User: What surface does this 84-residue minibinder cover on its target, a DinB-like domain-containing protein?

Target: MVLSELPSSEYNPFYQTYIMALGNVDLMEELKKGKDNFLTLLEQIPEEKLYYAYAEGKWSLAEVLVHVIDTERIFQYRALCIARNDKTPLPGFDQDTYVPYSNADNRSKKSLMEEYKAVRDSTIFLFNSFDEETIKRVGVASGSKMSVRALGFIISGHQAHHIRILRERYLP

Starting binder: MSKRYSSPSFDAWLDSAIAVVEAHRAHPEESHGLTPNELGETIGEYMFEPYGVPDEVAAEYDRFLDENPDPSYEELIAFLKSFQ

Modelled complex:
Amino acid sequence: MVLSELPSSEYNPFYQTYIMALGNVDLMEELKKGKDNFLTLLEQIPEEKLYYAYAEGKWSLAEVLVHVIDTERIFQYRALCIARNDKTPLPGFDQDTYVPYSNADNRSKKSLMEEYKAVRDSTIFLFNSFDEETIKRVGVASGSKMSVRALGFIISGHQAHHIRILRERYLP
Amino acid sequence: MSKRYSSPSFDAWLDSAIAVVEAHRAHPEESHGLTPNELGETIGEYMFEPYGVPDEVAAEYDRFLDENPDPSYEELIAFLKSFQ
């Protein structure tokens, strides 16, 4: 299924910039391609650059990586719950408060890359298990309607946004 | 008083851009450290071309962000509403 098939009513406007960061991509192809693209980018980054922040008060590159990984786990959990027809409203989470407790700057590049790969592979297996009815299923997350397919595109768009920031601000 | 820009595509962009800023104002804890100015830059980067935003509007929008490096969410929303 491609992004043009996703109704904007299936996600909160908060995520619109992530969605618009993508072209008319296929959901499963973008999850797989995005994995390989990000791992290739990370491979090229010197270990010492991992702890660089481009300005005071901004995250280090390692903190950005942990943020991407943490956020994908949350989105994957939401997708699982909605896909299983769990109608319980799912809570929001304060992403900015997670990063100080992440211990990201004490992690090696190899450790972070291995964790990212494991999480994205888990996402790919989960979404690949869904049929057409399941990916269209709608639940409630952070007080707003959210579909399984919207979460799949948001995972890719959120990563695409952070890759753009890394290239523009961290890797000039 | 008639609008300078009036089309279904432009109105859709404007409504969507306002909704994005309002959603971020409602959930500042999910900002990823993104200031309202940086959110404005992100909107411009991803949302001008798909909606066919006129070049003059894009230039006026970019000028606003350049002249206002630290706007509130309310100031950004008010600027966007000035096109209504």

Advisor: It covers a mostly helical face. Binder helix 1 rests on target P13, F14 and Q16, while helix 2 lies across T17, M20 and A21 and reaches the basic K58, R164 and R169. The connecting loop puts binder H32 into a polar pocket lined by target Y18, H67, Q95, H158 and H162. All structures and binding effects here are computed, with nothing measured.

User: What does A23G/E38D do?

Advisor: Predicted affinity falls sharply. In the starting binder, A23 sits against target P13 and F14, and E38 forms a salt bridge with target K58. Glycine may loosen helix 1 and aspartate shortens the acid's reach, but the variant has no reliable placement to inspect.

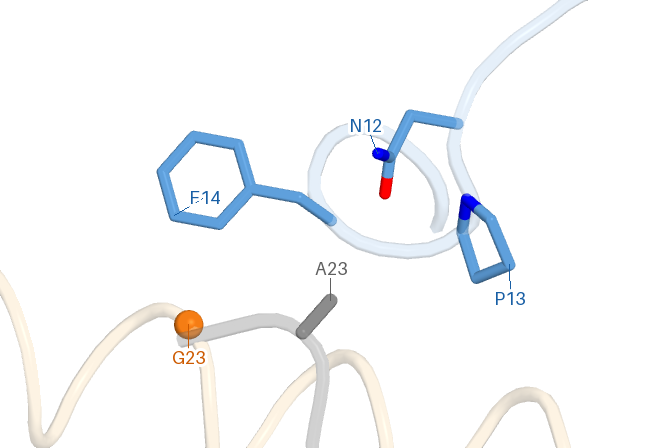
Binder A23G beside target N12, P13 and F14, with the old side chain gray, the new one orange and target residues blue. Each close-up shows one of several predicted models, with close polar atoms joined by dashes; the text counts only contacts that most of the models share.

User: And E38L/I43F?

Advisor: The modelled interface deteriorates badly, leaving no trustworthy pose. Leucine cannot form the K58 salt bridge, and phenylalanine adds bulk to helix 2 where I43 only grazes target T17. Either replacement could be responsible.

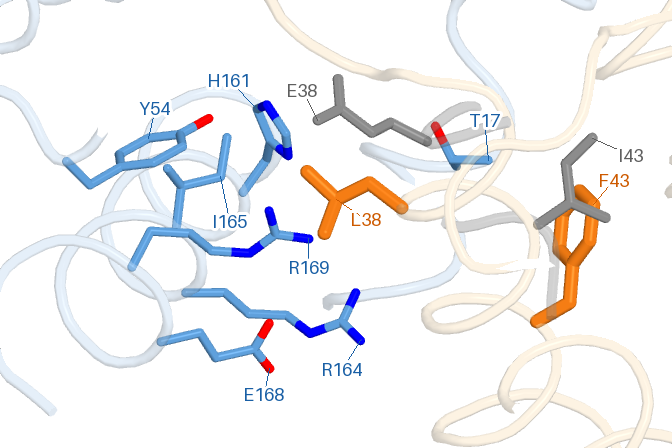
Binder E38L/I43F with target T17, Y54, H161 and R169.

User: What about H32D in the loop?

Advisor: Predicted affinity rises, making this variant the incumbent. Aspartate keeps histidine's hydrogen bonds to target Y18, H67, Q95 and H162, and adds one to H158. A compact carboxylate plausibly suits a pocket so rich in hydrogen-bond donors.

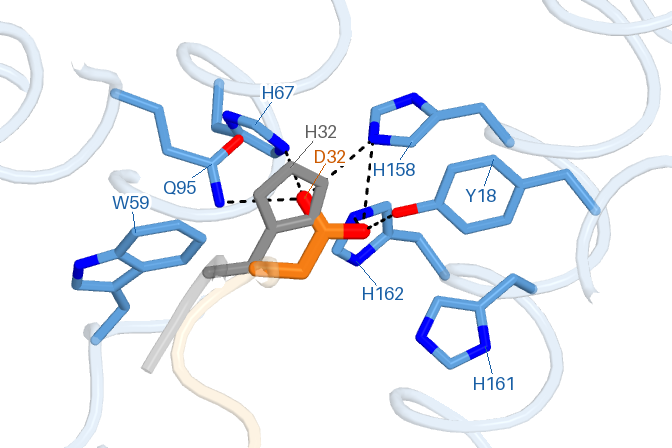
Binder H32D among target Y18, H67, Q95, H158 and H162.

User: How does E38D fare alone on that background?

Advisor: It is predicted to diminish binding, so E38 stays. The shorter acid pairs with target R169 instead of K58, while binder E41 loses R169 and binder E45 loses R164. Keeping the charge is apparently insufficient when a different reach rearranges the salt bridges.

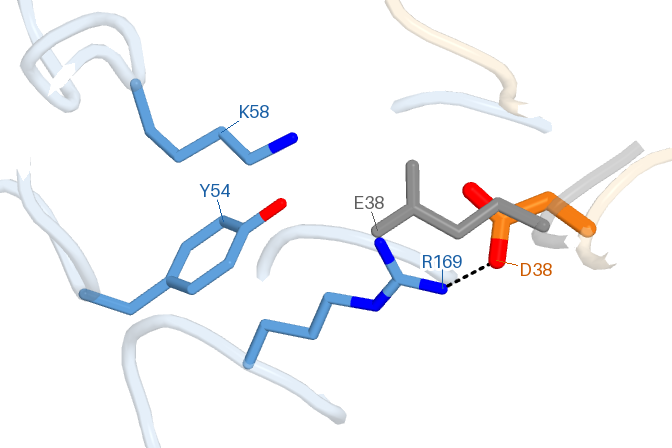
Binder E38D with target Y54, K58 and R169.

User: What happens with D32L/M47I?

Advisor: Predicted affinity falls steeply, and the binder's position becomes uncertain. Leucine cannot reproduce D32's hydrogen bonds in the polar pocket, a likely cause. However, binder M47 in helix 2 normally touches target M20, so its replacement may also matter.

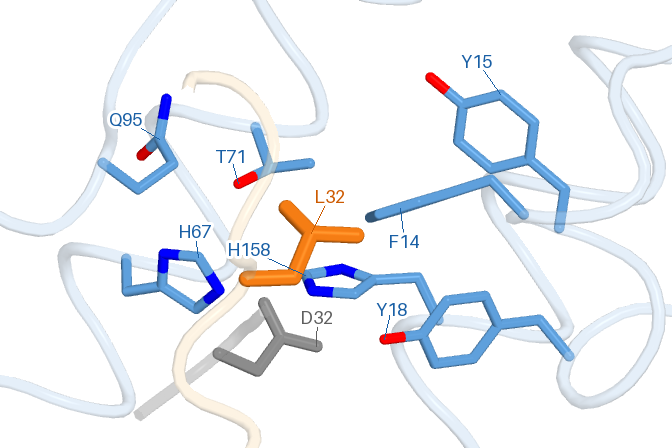
Binder D32L with target Y18, H67, Q95 and H158.

User: And the loop pair E30Q/L34E?

Advisor: The modelled interface improves, and both replacements carry forward. Q30 retains contact with target F14 and F93, adding hydrogen bonds to D94 and the F93 backbone; its amide can donate where glutamate cannot. E34 hydrogen-bonds to target H161, which leucine merely brushes. Binder E29 and S31 also gain backbone hydrogen bonds with target D96. Neither replacement can be credited separately.

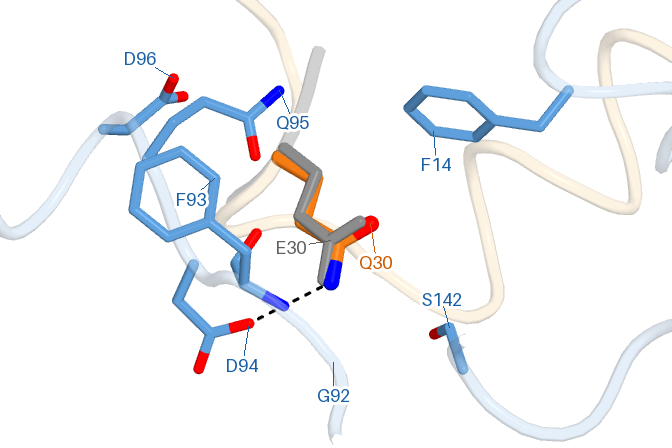
Binder E30Q with target F14, F93, D94 and Q95.

User: What does D32E/G33E give?

Advisor: Predicted affinity is essentially unchanged, and the incumbent stands. E32 keeps most pocket hydrogen bonds but drops the one to target Q95. E33 adds bonds to target W59, while binder E34 loses its bond to H161. Gains and losses may cancel.

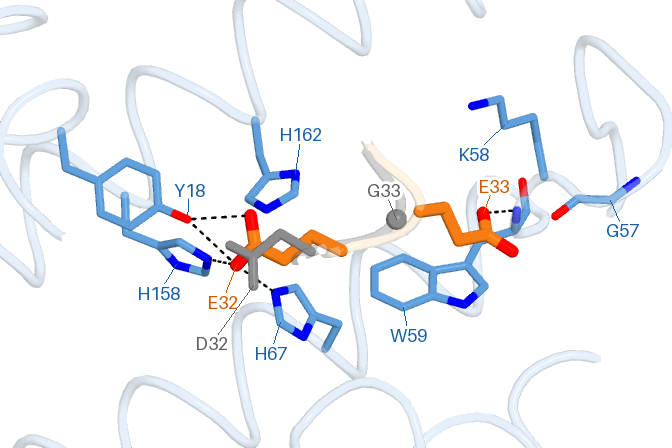
Binder D32E/G33E with target Y18, K58, W59, H67 and H162.

User: How about E34K/E45T?

Advisor: This variant is predicted to diminish binding greatly. K34 loses the hydrogen bond to target H161, and T45, in helix 2, gives up the salt bridge with target R164. Removing acids probably suits this histidine- and arginine-bearing surface poorly.

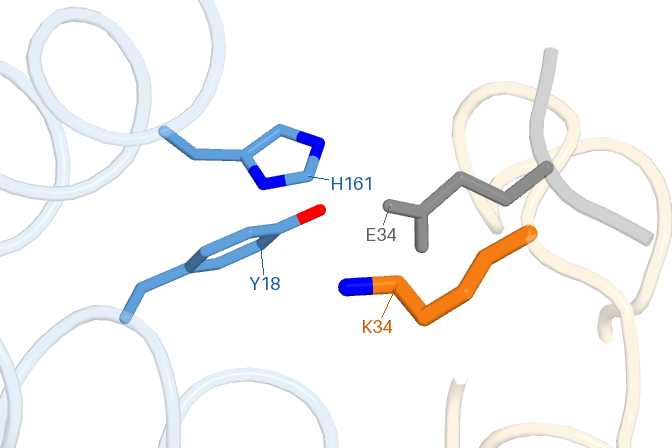
Binder E34K beside target Y18 and H161.

User: And S16H/E38V?

Advisor: A large fall in predicted affinity follows, with no dependable pose. Binder S16 in helix 1 only skims target Q16, whereas E38 holds the K58 salt bridge. Losing that bridge would fit the other E38 variants, though the histidine's effect is unresolved.

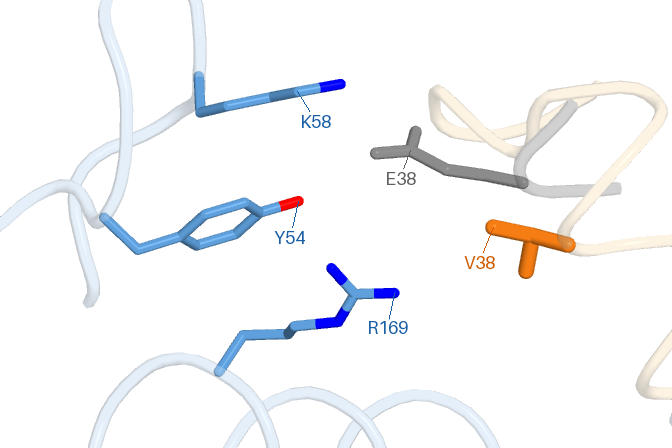
Binder E38V with target Y54, K58 and R169.

User: What comes of A19T/G33S?

Advisor: The modelled interface deteriorates markedly. T19 touches target P13 just as alanine does, but S33 lacks glycine's backbone hydrogen bond to target K58, and binder Q30 loses its bonds to D94 and Q95. The loop seems to shift, although either replacement might drive that.

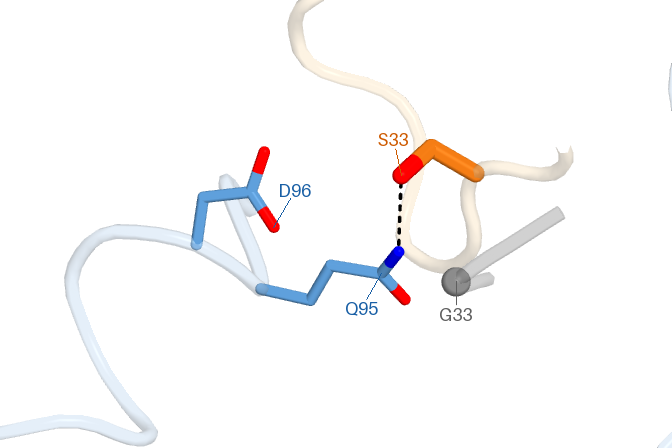
Binder G33S near target Q95 and D96, with the old binder laid onto the new pose.

User: What about H24D/Y46W?

Advisor: Predicted affinity falls far, and no convincing complex emerges. In the incumbent, H24 leans on target F14, while Y46 nestles among target T17, M20, A21 and R164 and hydrogen-bonds to H161. A charge beside F14 could be costly, as could a larger ring lacking tyrosine's hydroxyl.

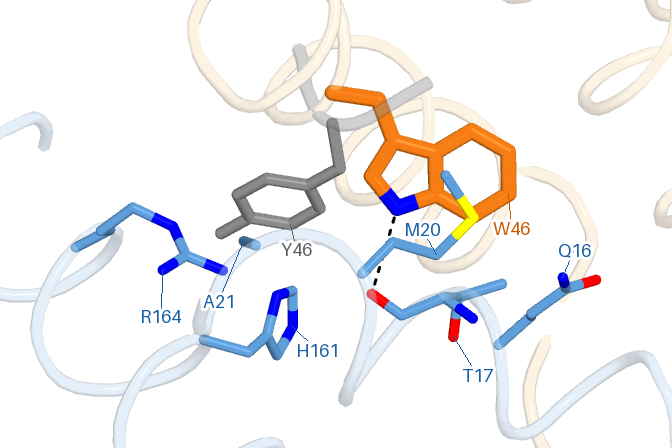
Binder Y46W with target T17, M20, A21, H161 and R164.

User: And T42L in helix 2?

Advisor: It is predicted to diminish binding substantially. Threonine touches target T17 and H161; leucine keeps only H161, and binder Y46 loses its packing against that histidine. Loop contacts with target D94 and T97 also suffer, suggesting that the branched hydrophobe disturbs the binder's seating.

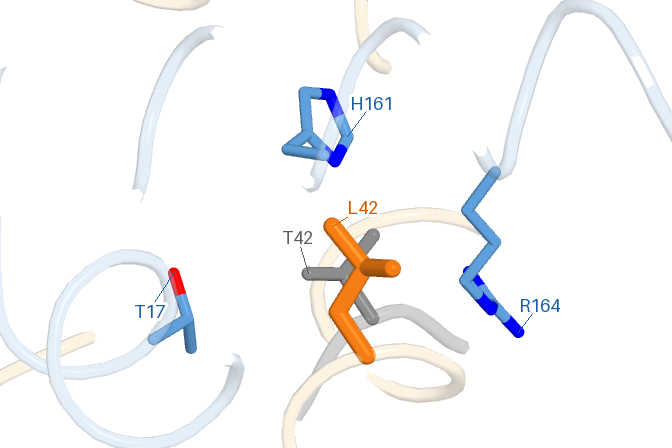
Binder T42L with target T17, H161 and R164.

User: How does G33N/T42S fare?

Advisor: The pair is predicted to boost binding and becomes the incumbent. N33 preserves the backbone bond to target K58, rests against K58 and W59, and hydrogen-bonds to the G57 and W59 backbones. S42 makes lighter contact with target T17 and H161 than threonine. The new amide bonds are a plausible explanation, but no variant isolates them.

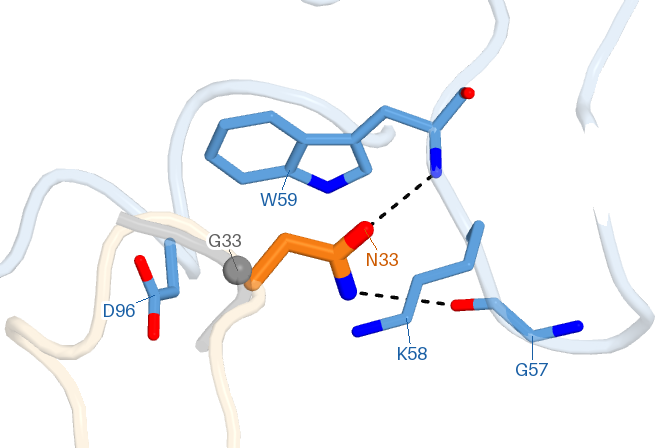
Binder G33N with target G57, K58, W59 and D96.

User: What does E34Y/E45K do?

Advisor: The modelled interface deteriorates severely. Y34 lies against target H161 and I165 without glutamate's hydrogen bond, and K45 pairs with target E168 instead of R164. Binder D32 also loses its bond to H162, and binder E41 its bridge to R169. The new contacts apparently cannot compensate.

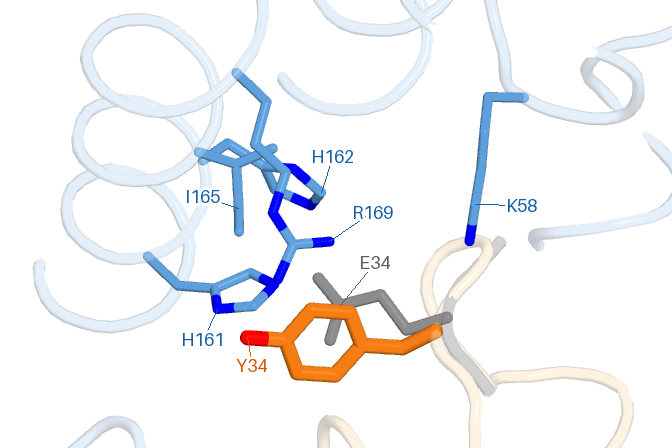
Binder E34Y with target H161, H162, I165 and R169.

User: And S42Q/E45D?

Advisor: Predicted affinity holds about level, so neither replacement is kept. Q42 contacts target T17 and H161 more fully than serine and hydrogen-bonds to T17, while D45 preserves the R164 salt bridge. The contacts do not explain why no gain follows.

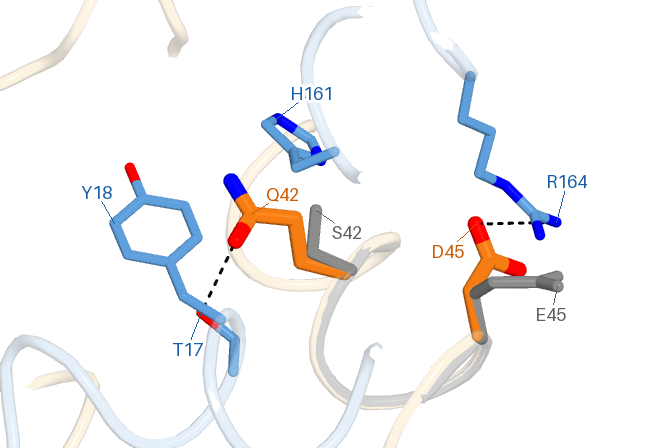
Binder S42Q/E45D with target T17, Y18, H161 and R164.

User: Which design is best overall?

Advisor: The one carrying E30Q/H32D/G33N/L34E/T42S, whose predicted affinity is far above the starting binder's.

Final binder: MSKRYSSPSFDAWLDSAIAVVEAHRAHPEQSDNETPNELGESIGEYMFEPYGVPDEVAAEYDRFLDENPDPSYEELIAFLKSFQ

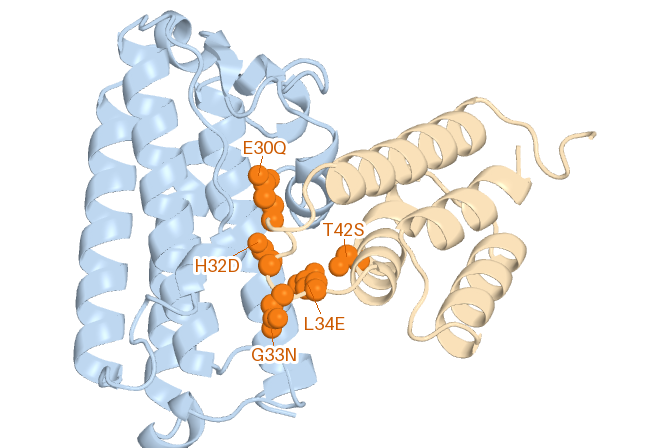
The final complex, with the target pale blue, the binder pale orange and side chains that differ from the start as orange spheres.

User: What does this target want from a binder?

Advisor: The predictions favor a polar loop anchored by an acid at binder position 32 in the histidine-rich pocket, with aspartate the only replacement that helps in isolation. Around it, on evidence from paired replacements, they favor amides at 30 and 33 that bond to the target backbone, and glutamate at 34 facing target H161.

Along helix 2, they favor acids opposite the target's basic residues: full-length E38 for K58, E41 for R169, and glutamate or perhaps aspartate at 45 for R164. Position 42 accommodates polar side chains of different sizes. Binder A23 and H24 cover target F14, and Y46 and M47 cover M20, though their individual importance is unresolved.

The predictions argue against shortening E38 or placing leucine at 42. Less directly, they also discourage a hydrophobe at 32 or 38 and lysine at 34 or 45.